# Editing a nanobody against an Mrr domain protein

The target is a restriction endonuclease type IV Mrr domain-containing protein from Methanosarcinales.

Target sequence: MYNTKLEKYLKDNIEFDLVGTDDNTAYIFEIKWRNKKTSYKDINNLVQKISNSEFRTQKKRVIFISKSGYTQSALESAGQHEVELLNRHMKKVTIQDS

Starting nanobody, numbered sequentially along the chain: QVQLVESGGSLVQPGGSLRLSCAASGRISSNYEMGWFRQAPGKEREFVAAISLFVNTTNYADSAKGRFTLSRDNTKNTVYLQMNSLKPDDTAVYYCAAWRLLTSSLSPEDADYWGQGTQVTVSS

Co-folded model of the target and the binder:
């Protein structure tokens, strides 16, 4: 459970669904609430957005939330990049859960 | 197990140019960045430039923007720092480094690998 205010973020044409700060750590969320599994392309797009954003120079946790789960390649990409994955019930998803 | 080796440091006059190279002795995962920090005498090591191995995007410290260009040879584990319009304030030991893209804040403490450094001196 996160103890910070989460707000939609838009700056310099970069958008994140929710961002908050707690103890100098930025918490950055991307949410896909649709009937399609989240793919590696969705994960890679989030990584690219962060690398081009002000959060590049900040301590951060990067979290993806997907209603319909993740493809195997999305699980692999997230593990490689250390993106945290949550399901529709806000529980962590690991490569073993696919 | 990755070793980073810098080369190209030299003495140059103000306004001059240098190109630094950093070769990695092994494969670096695409979730890493490679780049440069520098340390002037009596100062802390500071970020200069980074390139993402994932998408080849670059990031520069304010002091480097417009004068320095970081590039990567796609066929080698090598990055280059082209330094133009050099100033005495650029005098420092330049260190190649590699770090994980999402878990780093571009602080020296976050680097997983360091080179030994190459001296750049800008003096009349």

Every structure and binding outcome described here is a computational prediction, not a measurement.

## Mutant 1: E33M and L102I

Carrying E33M and L102I, the binder is predicted to bind worse than the starting design, our first incumbent. In that design, the binder's Glu33 in CDR1 only grazes target Arg56, while Leu102 in CDR3 nestles against target Val47, Ile50, Val62 and His81. The mutant has no reliable bound structure. Removing a negative charge near an arginine or reshaping a hydrophobic contact could each hurt, and this pair cannot separate them.

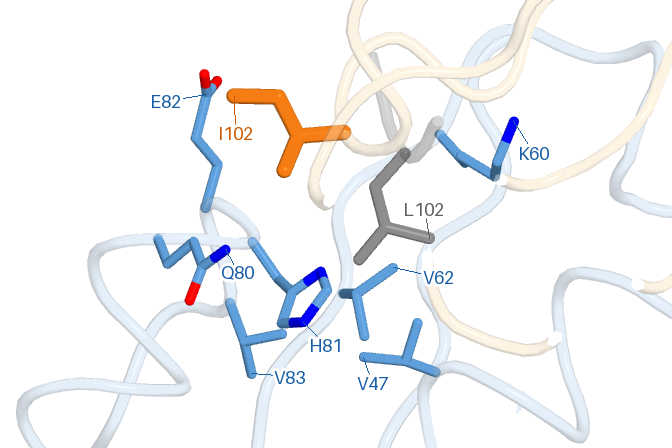
L102I laid onto the incumbent's pose, with the old side chain in gray, the new one in orange and target residues, including Val47, Val62 and His81, in blue. Throughout, dashed lines are the polar contacts of just the one model drawn; the description keeps to bonds found in a majority of the models.

## Mutant 2: T57H and R100H

Under T57H and R100H, the interface is expected to become weaker. The incumbent's Thr57 in CDR2 brushes target Ser51 and Asn52, and its Arg100 in CDR3 forms a salt bridge with target Glu82. Histidine is shorter than arginine and mostly uncharged, so loss of that bridge is a plausible cause. However, the mutant cannot be placed with confidence, and T57H may contribute.

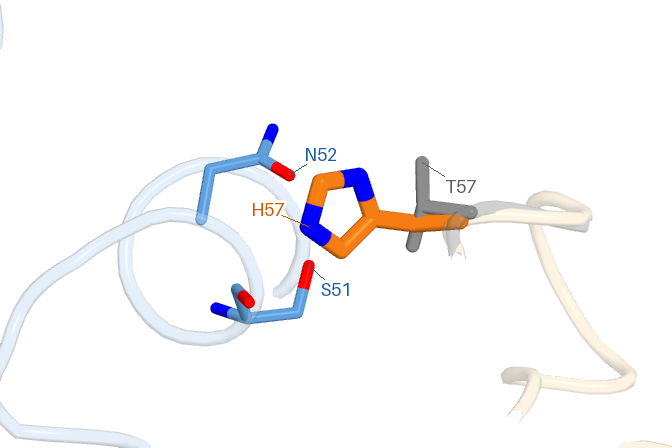
T57H laid onto the incumbent's pose, beside target Ser51 and Asn52.

## Mutant 3: F54L and D110E

For the variant with F54L and D110E, predicted affinity declines. The binder's Phe54 in CDR2 rests its ring on Asn44, Val47 and His81, all in target helices, whereas Asp110 in CDR3 has no lasting contact. That makes the missing ring the likelier culprit, though the edits come together and the mutant's position on the target is uncertain.

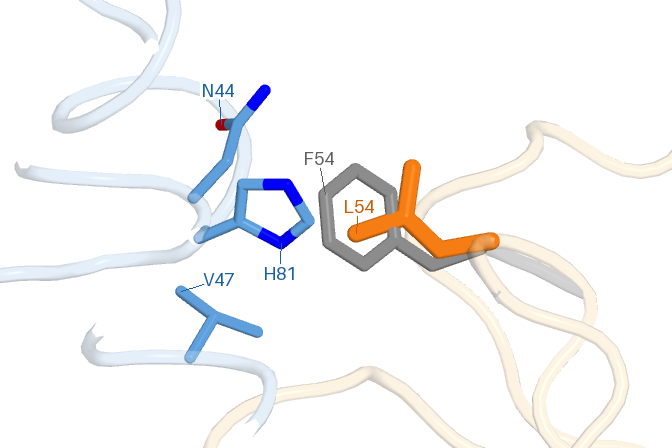
F54L superimposed on the incumbent's pose, with target Asn44, Val47 and His81.

## Mutant 4: F54V

When you put F54V into the binder, computed affinity for the target falls. This time the binder's Phe54 changes alone, and that is enough to leave no convincing binding mode. Valine is hydrophobic too, but it is probably too small to cover target Asn44, Val47 and His81 as the flat ring does.

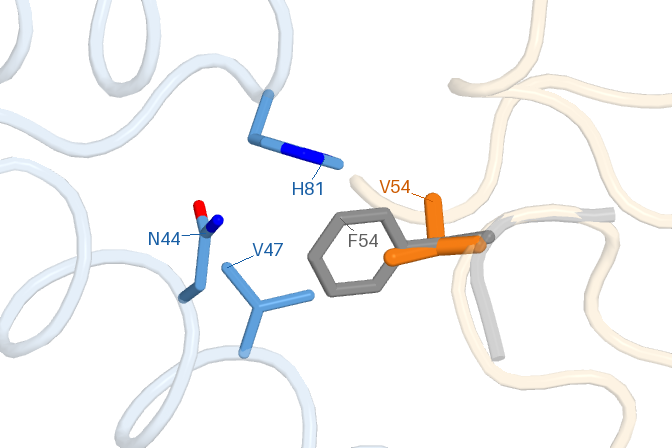
F54V laid onto the incumbent's pose, near target Asn44, Val47 and His81.

## Mutant 5: R100N and L106A

Carrying R100N and L106A, the binder is modelled as binding worse than the incumbent. Both edits shorten CDR3 side chains that touch the target. Neutral asparagine cannot reproduce the salt bridge from Arg100 to target Glu82, and alanine offers little of the surface that Leu106 lays against target Thr57. Either loss could matter, and there is no dependable structure to check.

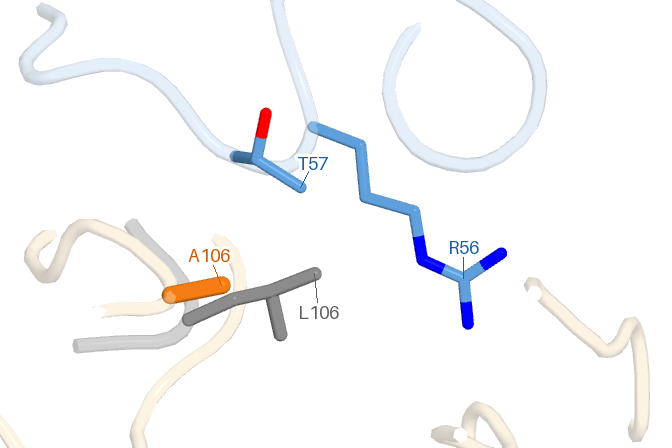
L106A with target Arg56 and Thr57.

## Mutant 6: F54Y and L102F

Under F54Y and L102F, the predicted interface becomes weaker, so the starting design remains the incumbent. Tyrosine adds a hydroxyl to the binder ring lying on target Asn44, Val47 and His81. Phenylalanine puts a larger, stiffer group where the binder's Leu102 meets target Val47, Ile50, Val62 and His81. Crowding at either site is possible, but the mutant's placement is too uncertain to tell.

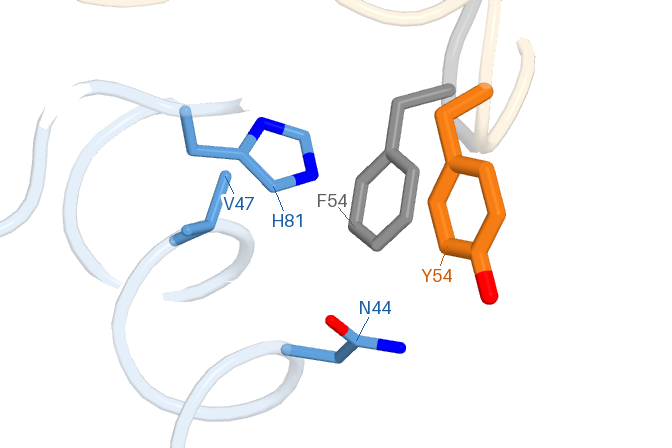
F54Y overlaid on the incumbent's pose, with target Asn44, Val47 and His81.

## Mutant 7: L101W

For the L101W variant, predicted affinity improves greatly, and this mutant becomes the incumbent. The binder's Leu101 leans only on target Ser51. Trp101 instead lies against target Val47, Ile50, Lys60 and Val62, hydrogen bonds through its backbone to Lys60, and donates a hydrogen bond to the backbone of target His81.

Its neighbour changes roles too. The binder's Leu102 leaves target Ile50, Val62 and His81, settles against Lys60 and Glu82, and forms a backbone-to-backbone hydrogen bond with Lys60. Tryptophan seems to suit the patch it takes over because its broad ring covers hydrophobic surface while its NH satisfies a backbone carbonyl.

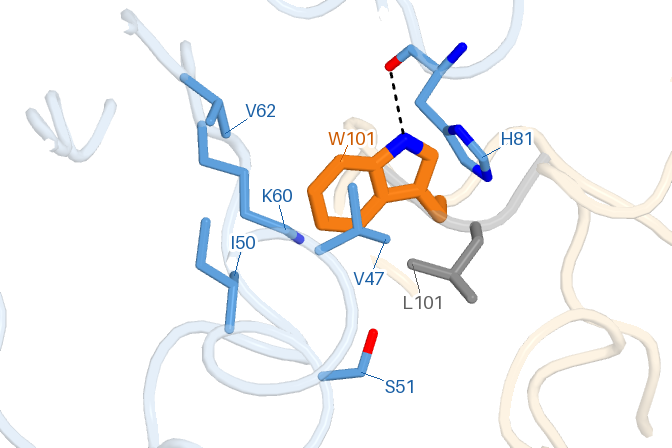
L101W among target Val47, Ile50, Ser51, Lys60, Val62 and His81.

## Mutant 8: F54I and T58S

When you put F54I and T58S into the new incumbent, predicted affinity falls sharply. No trustworthy complex emerges. The binder's Thr58 in CDR2 only skims target Arg56, so suspicion falls mainly on taking the Phe54 ring away from target Asn44, Val47 and His81. That reading agrees with F54V, although T58S is not tested separately.

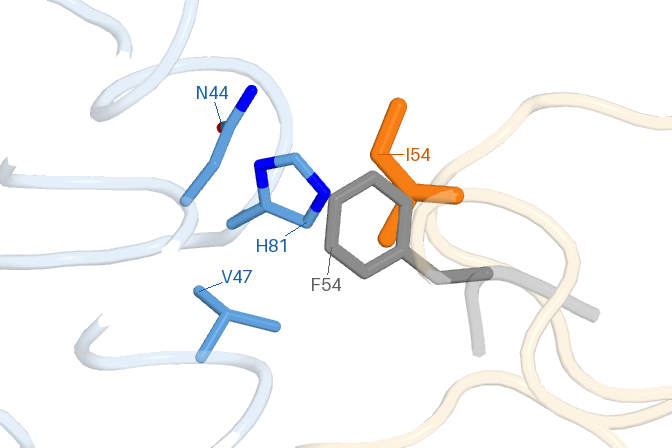
F54I with target Asn44, Val47 and His81.

## Mutant 9: T58I and L102M

Carrying T58I and L102M, the binder is expected to bind far worse than the incumbent. Its Ile58 grazes target Arg56 just as threonine does. Met102 keeps the backbone hydrogen bond with target Lys60, still rests against Lys60 and Glu82, and also reaches Val62. These contacts do not explain so large a drop, and neither edit can be singled out.

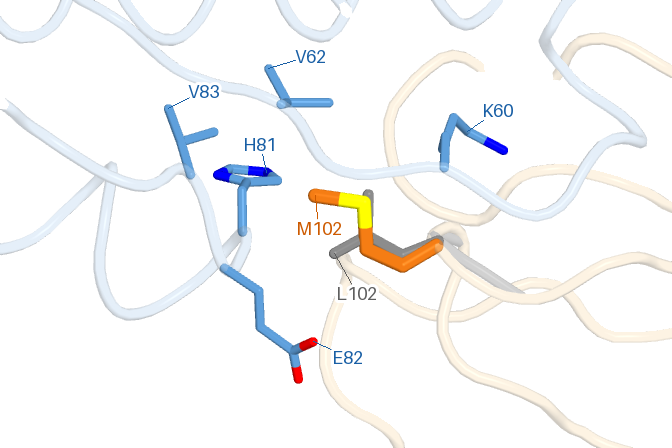
L102M with target Lys60, Val62, His81, Glu82 and Val83.

## Mutant 10: L102Y

Under L102Y, the modelled interface becomes weaker. The binder's Tyr102 retains the backbone hydrogen bond with target Lys60 and the contact with target Glu82, to which it adds a hydrogen bond. But it no longer packs against Lys60, and elsewhere the binder's Asn59 loses its packing against target Arg56. The new bond, which must compete with water, apparently does not repay those losses.

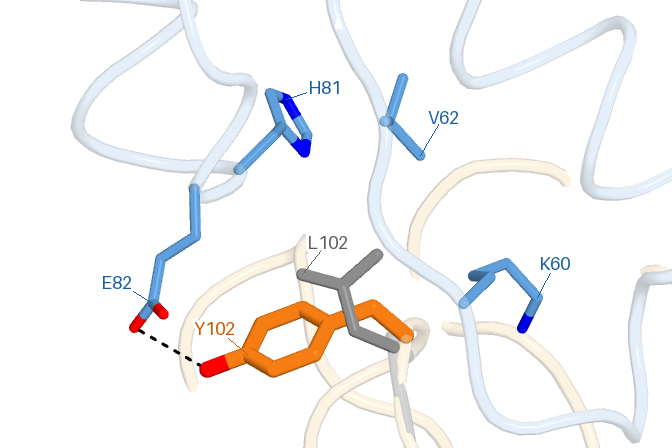
L102Y beside target Lys60, Val62, His81 and Glu82.

## Mutant 11: R100Y

For the R100Y variant, computed affinity declines steeply. The incumbent's Arg100 both lies against target Glu82 and pairs with its negative charge. Tyrosine offers bulk without a positive charge, and the mutant finds no well-defined position on the target. This lone edit supports what the histidine and asparagine pairs suggest: the salt bridge is probably an anchor.

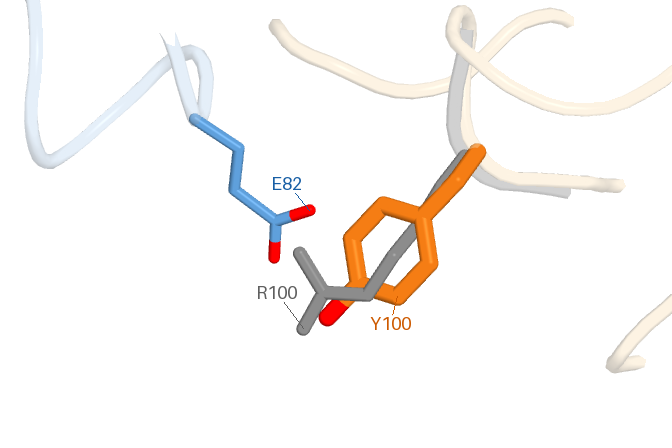
R100Y with target Glu82.

## Mutant 12: T58K

When you put T58K into the binder, predicted affinity roughly holds, and the incumbent stays. The binder's Lys58 gives up threonine's faint contact with target Arg56 and finds no steady partner, while neighbouring Thr57 gains a hydrogen bond to target Asn52. The small changes may offset each other, or may simply matter little.

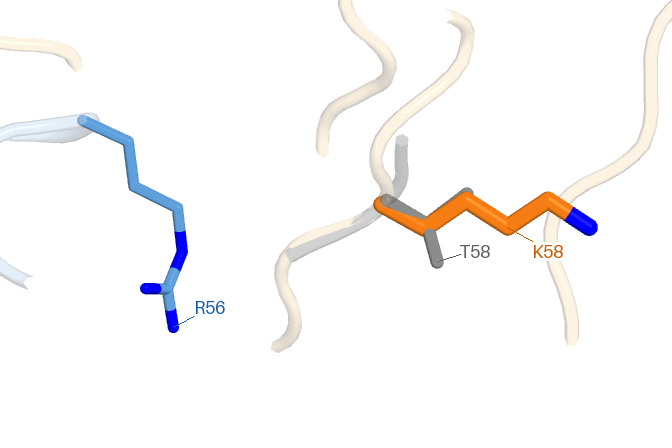
T58K with target Arg56.

## Mutant 13: V55I and W101L

Carrying V55I and W101L, the binder is predicted to bind far worse than the incumbent. V55I enlarges a CDR2 side chain that sits against target Gln48. W101L restores the original leucine, removing the ring that spans target Val47, Ile50, Lys60 and Val62 and bonds to the His81 backbone. The mutant's binding mode is unresolved. Given mutant 7, the reversal could account for the drop, leaving the effect of V55I unknown.

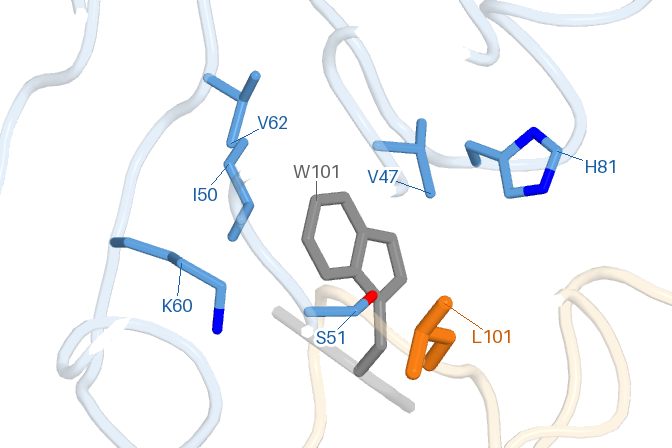
W101L among target Val47, Ile50, Ser51, Lys60, Val62 and His81.

## Mutant 14: L102A

Under L102A, the interface is expected to become much weaker. In principle, alanine could still make the backbone hydrogen bond that joins the binder's Leu102 to target Lys60, yet no reliable complex is predicted. A methyl group is probably too small to replace leucine's packing against target Lys60 and Glu82, which may also hold the loop in place.

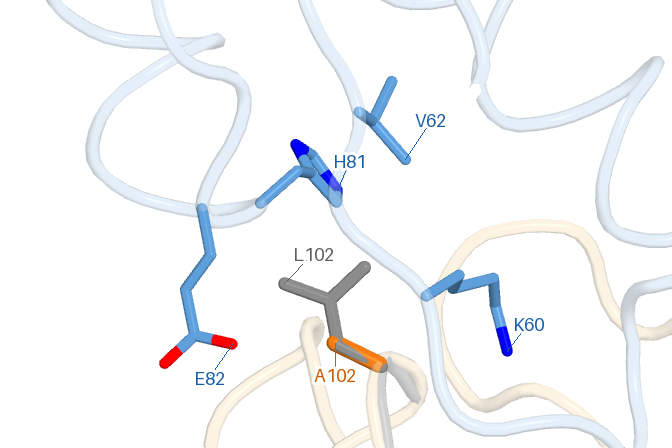
L102A with target Lys60, Val62, His81 and Glu82.

## Mutant 15: W101Q

For the W101Q variant, modelled affinity declines sharply. Glutamine has an NH group that might imitate the hydrogen bond from the binder's Trp101 to the backbone of target His81, but it has no broad nonpolar face for target Val47, Ile50 and Val62. The mutant cannot be confidently positioned. Since both leucine and glutamine fall well short, this site appears to reward tryptophan's combination of size, flatness and hydrogen bonding.

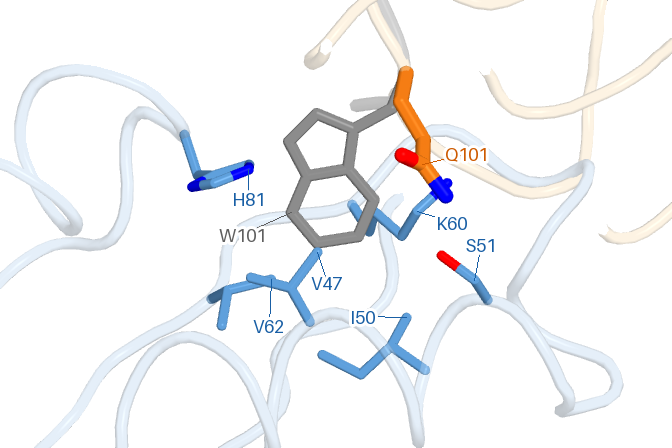
W101Q laid onto the incumbent's pose, with target Val47, Ile50, Ser51, Lys60, Val62 and His81.

## Mutant 16: L102I and T103R

When you put L102I and T103R into the binder, predicted affinity rises, and both edits join the incumbent. Like leucine, the binder's Ile102 bonds to the backbone of target Lys60 and rests against Lys60 and Glu82. Its Thr103, which lightly touches target Thr57 through Lys60, becomes an arginine close to target Lys59.

Neighbouring positive charges would normally repel, so the contacts do not explain the gain, and neither edit can claim it alone. L102I also appears in mutant 1, but with another partner edit and before Trp101 changes the role of position 102.

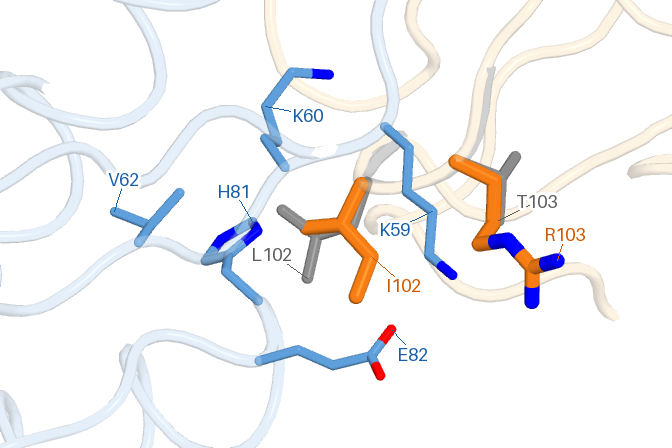
L102I and T103R with target Lys59, Lys60, Val62, His81 and Glu82.

## Mutant 17: T57N

Carrying T57N, the binder is predicted to bind better than the incumbent, and the edit is kept. Where the binder's Thr57 only brushes target Ser51 and Asn52, Asn57 hydrogen bonds to the Ser51 backbone and to target Asn52 and Arg56, and its own backbone also bonds to Arg56. An amide can both donate and accept hydrogen bonds, which likely suits this polar stretch between helix and loop.

Target Arg56 also changes partners. It loses a hydrogen bond with the binder's Asn59 but gains packing and a salt bridge with the binder's Glu33, which may add to the benefit.

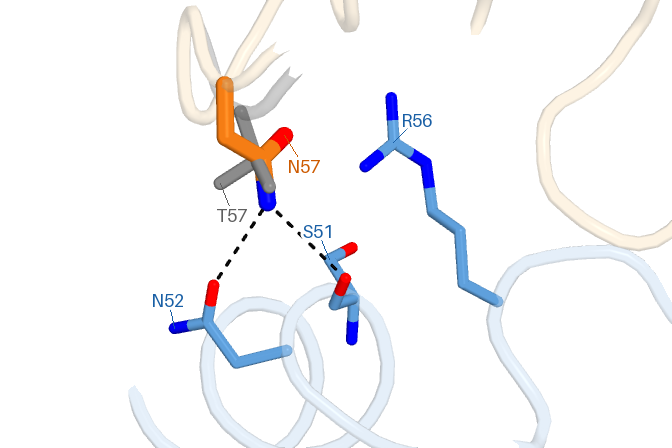
T57N with target Ser51, Asn52 and Arg56.

## The best design

The best design carries T57N, L101W, L102I and T103R. It is predicted to bind far better than the starting nanobody, and its interface is modelled with confidence.

Final sequence: QVQLVESGGSLVQPGGSLRLSCAASGRISSNYEMGWFRQAPGKEREFVAAISLFVNNTNYADSAKGRFTLSRDNTKNTVYLQMNSLKPDDTAVYYCAAWRWIRSSLSPEDADYWGQGTQVTVSS

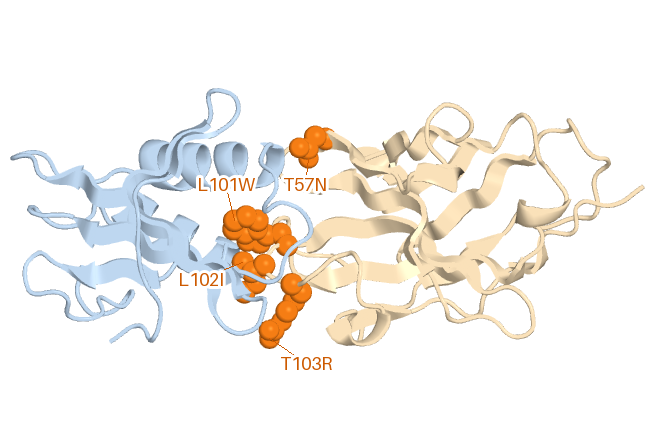
The whole final complex, with the target in pale blue, the binder in pale orange and the side chains that differ from the start as orange spheres.

## What this target wants from a binder

The predictions favor a CDR3 built around binder positions 100 to 102. Arginine at 100 pairs with target Glu82. Tryptophan at 101 covers the hydrophobic patch of target Val47, Ile50 and Val62 while bonding to the His81 backbone. Position 102 bonds to the backbone of target Lys60 and does best with a branched aliphatic side chain: leucine, or isoleucine together with Arg103.

In CDR2, they favor phenylalanine at 54 against target Asn44, Val47 and His81, and asparagine at 57 for hydrogen bonds with target Ser51, Asn52 and Arg56. In CDR1, Glu33 supplies a countercharge for that arginine, while Ser30 and Asn31, never edited, hydrogen bond to target Gln80.

The predictions argue against replacing the binder's Arg100 or Trp101, and against alanine or tyrosine at 102. Every mutant that alters Phe54 also loses predicted affinity, although only valine is tested alone. T58I with L102M is a pair to avoid as well, even though its modelled contacts look intact.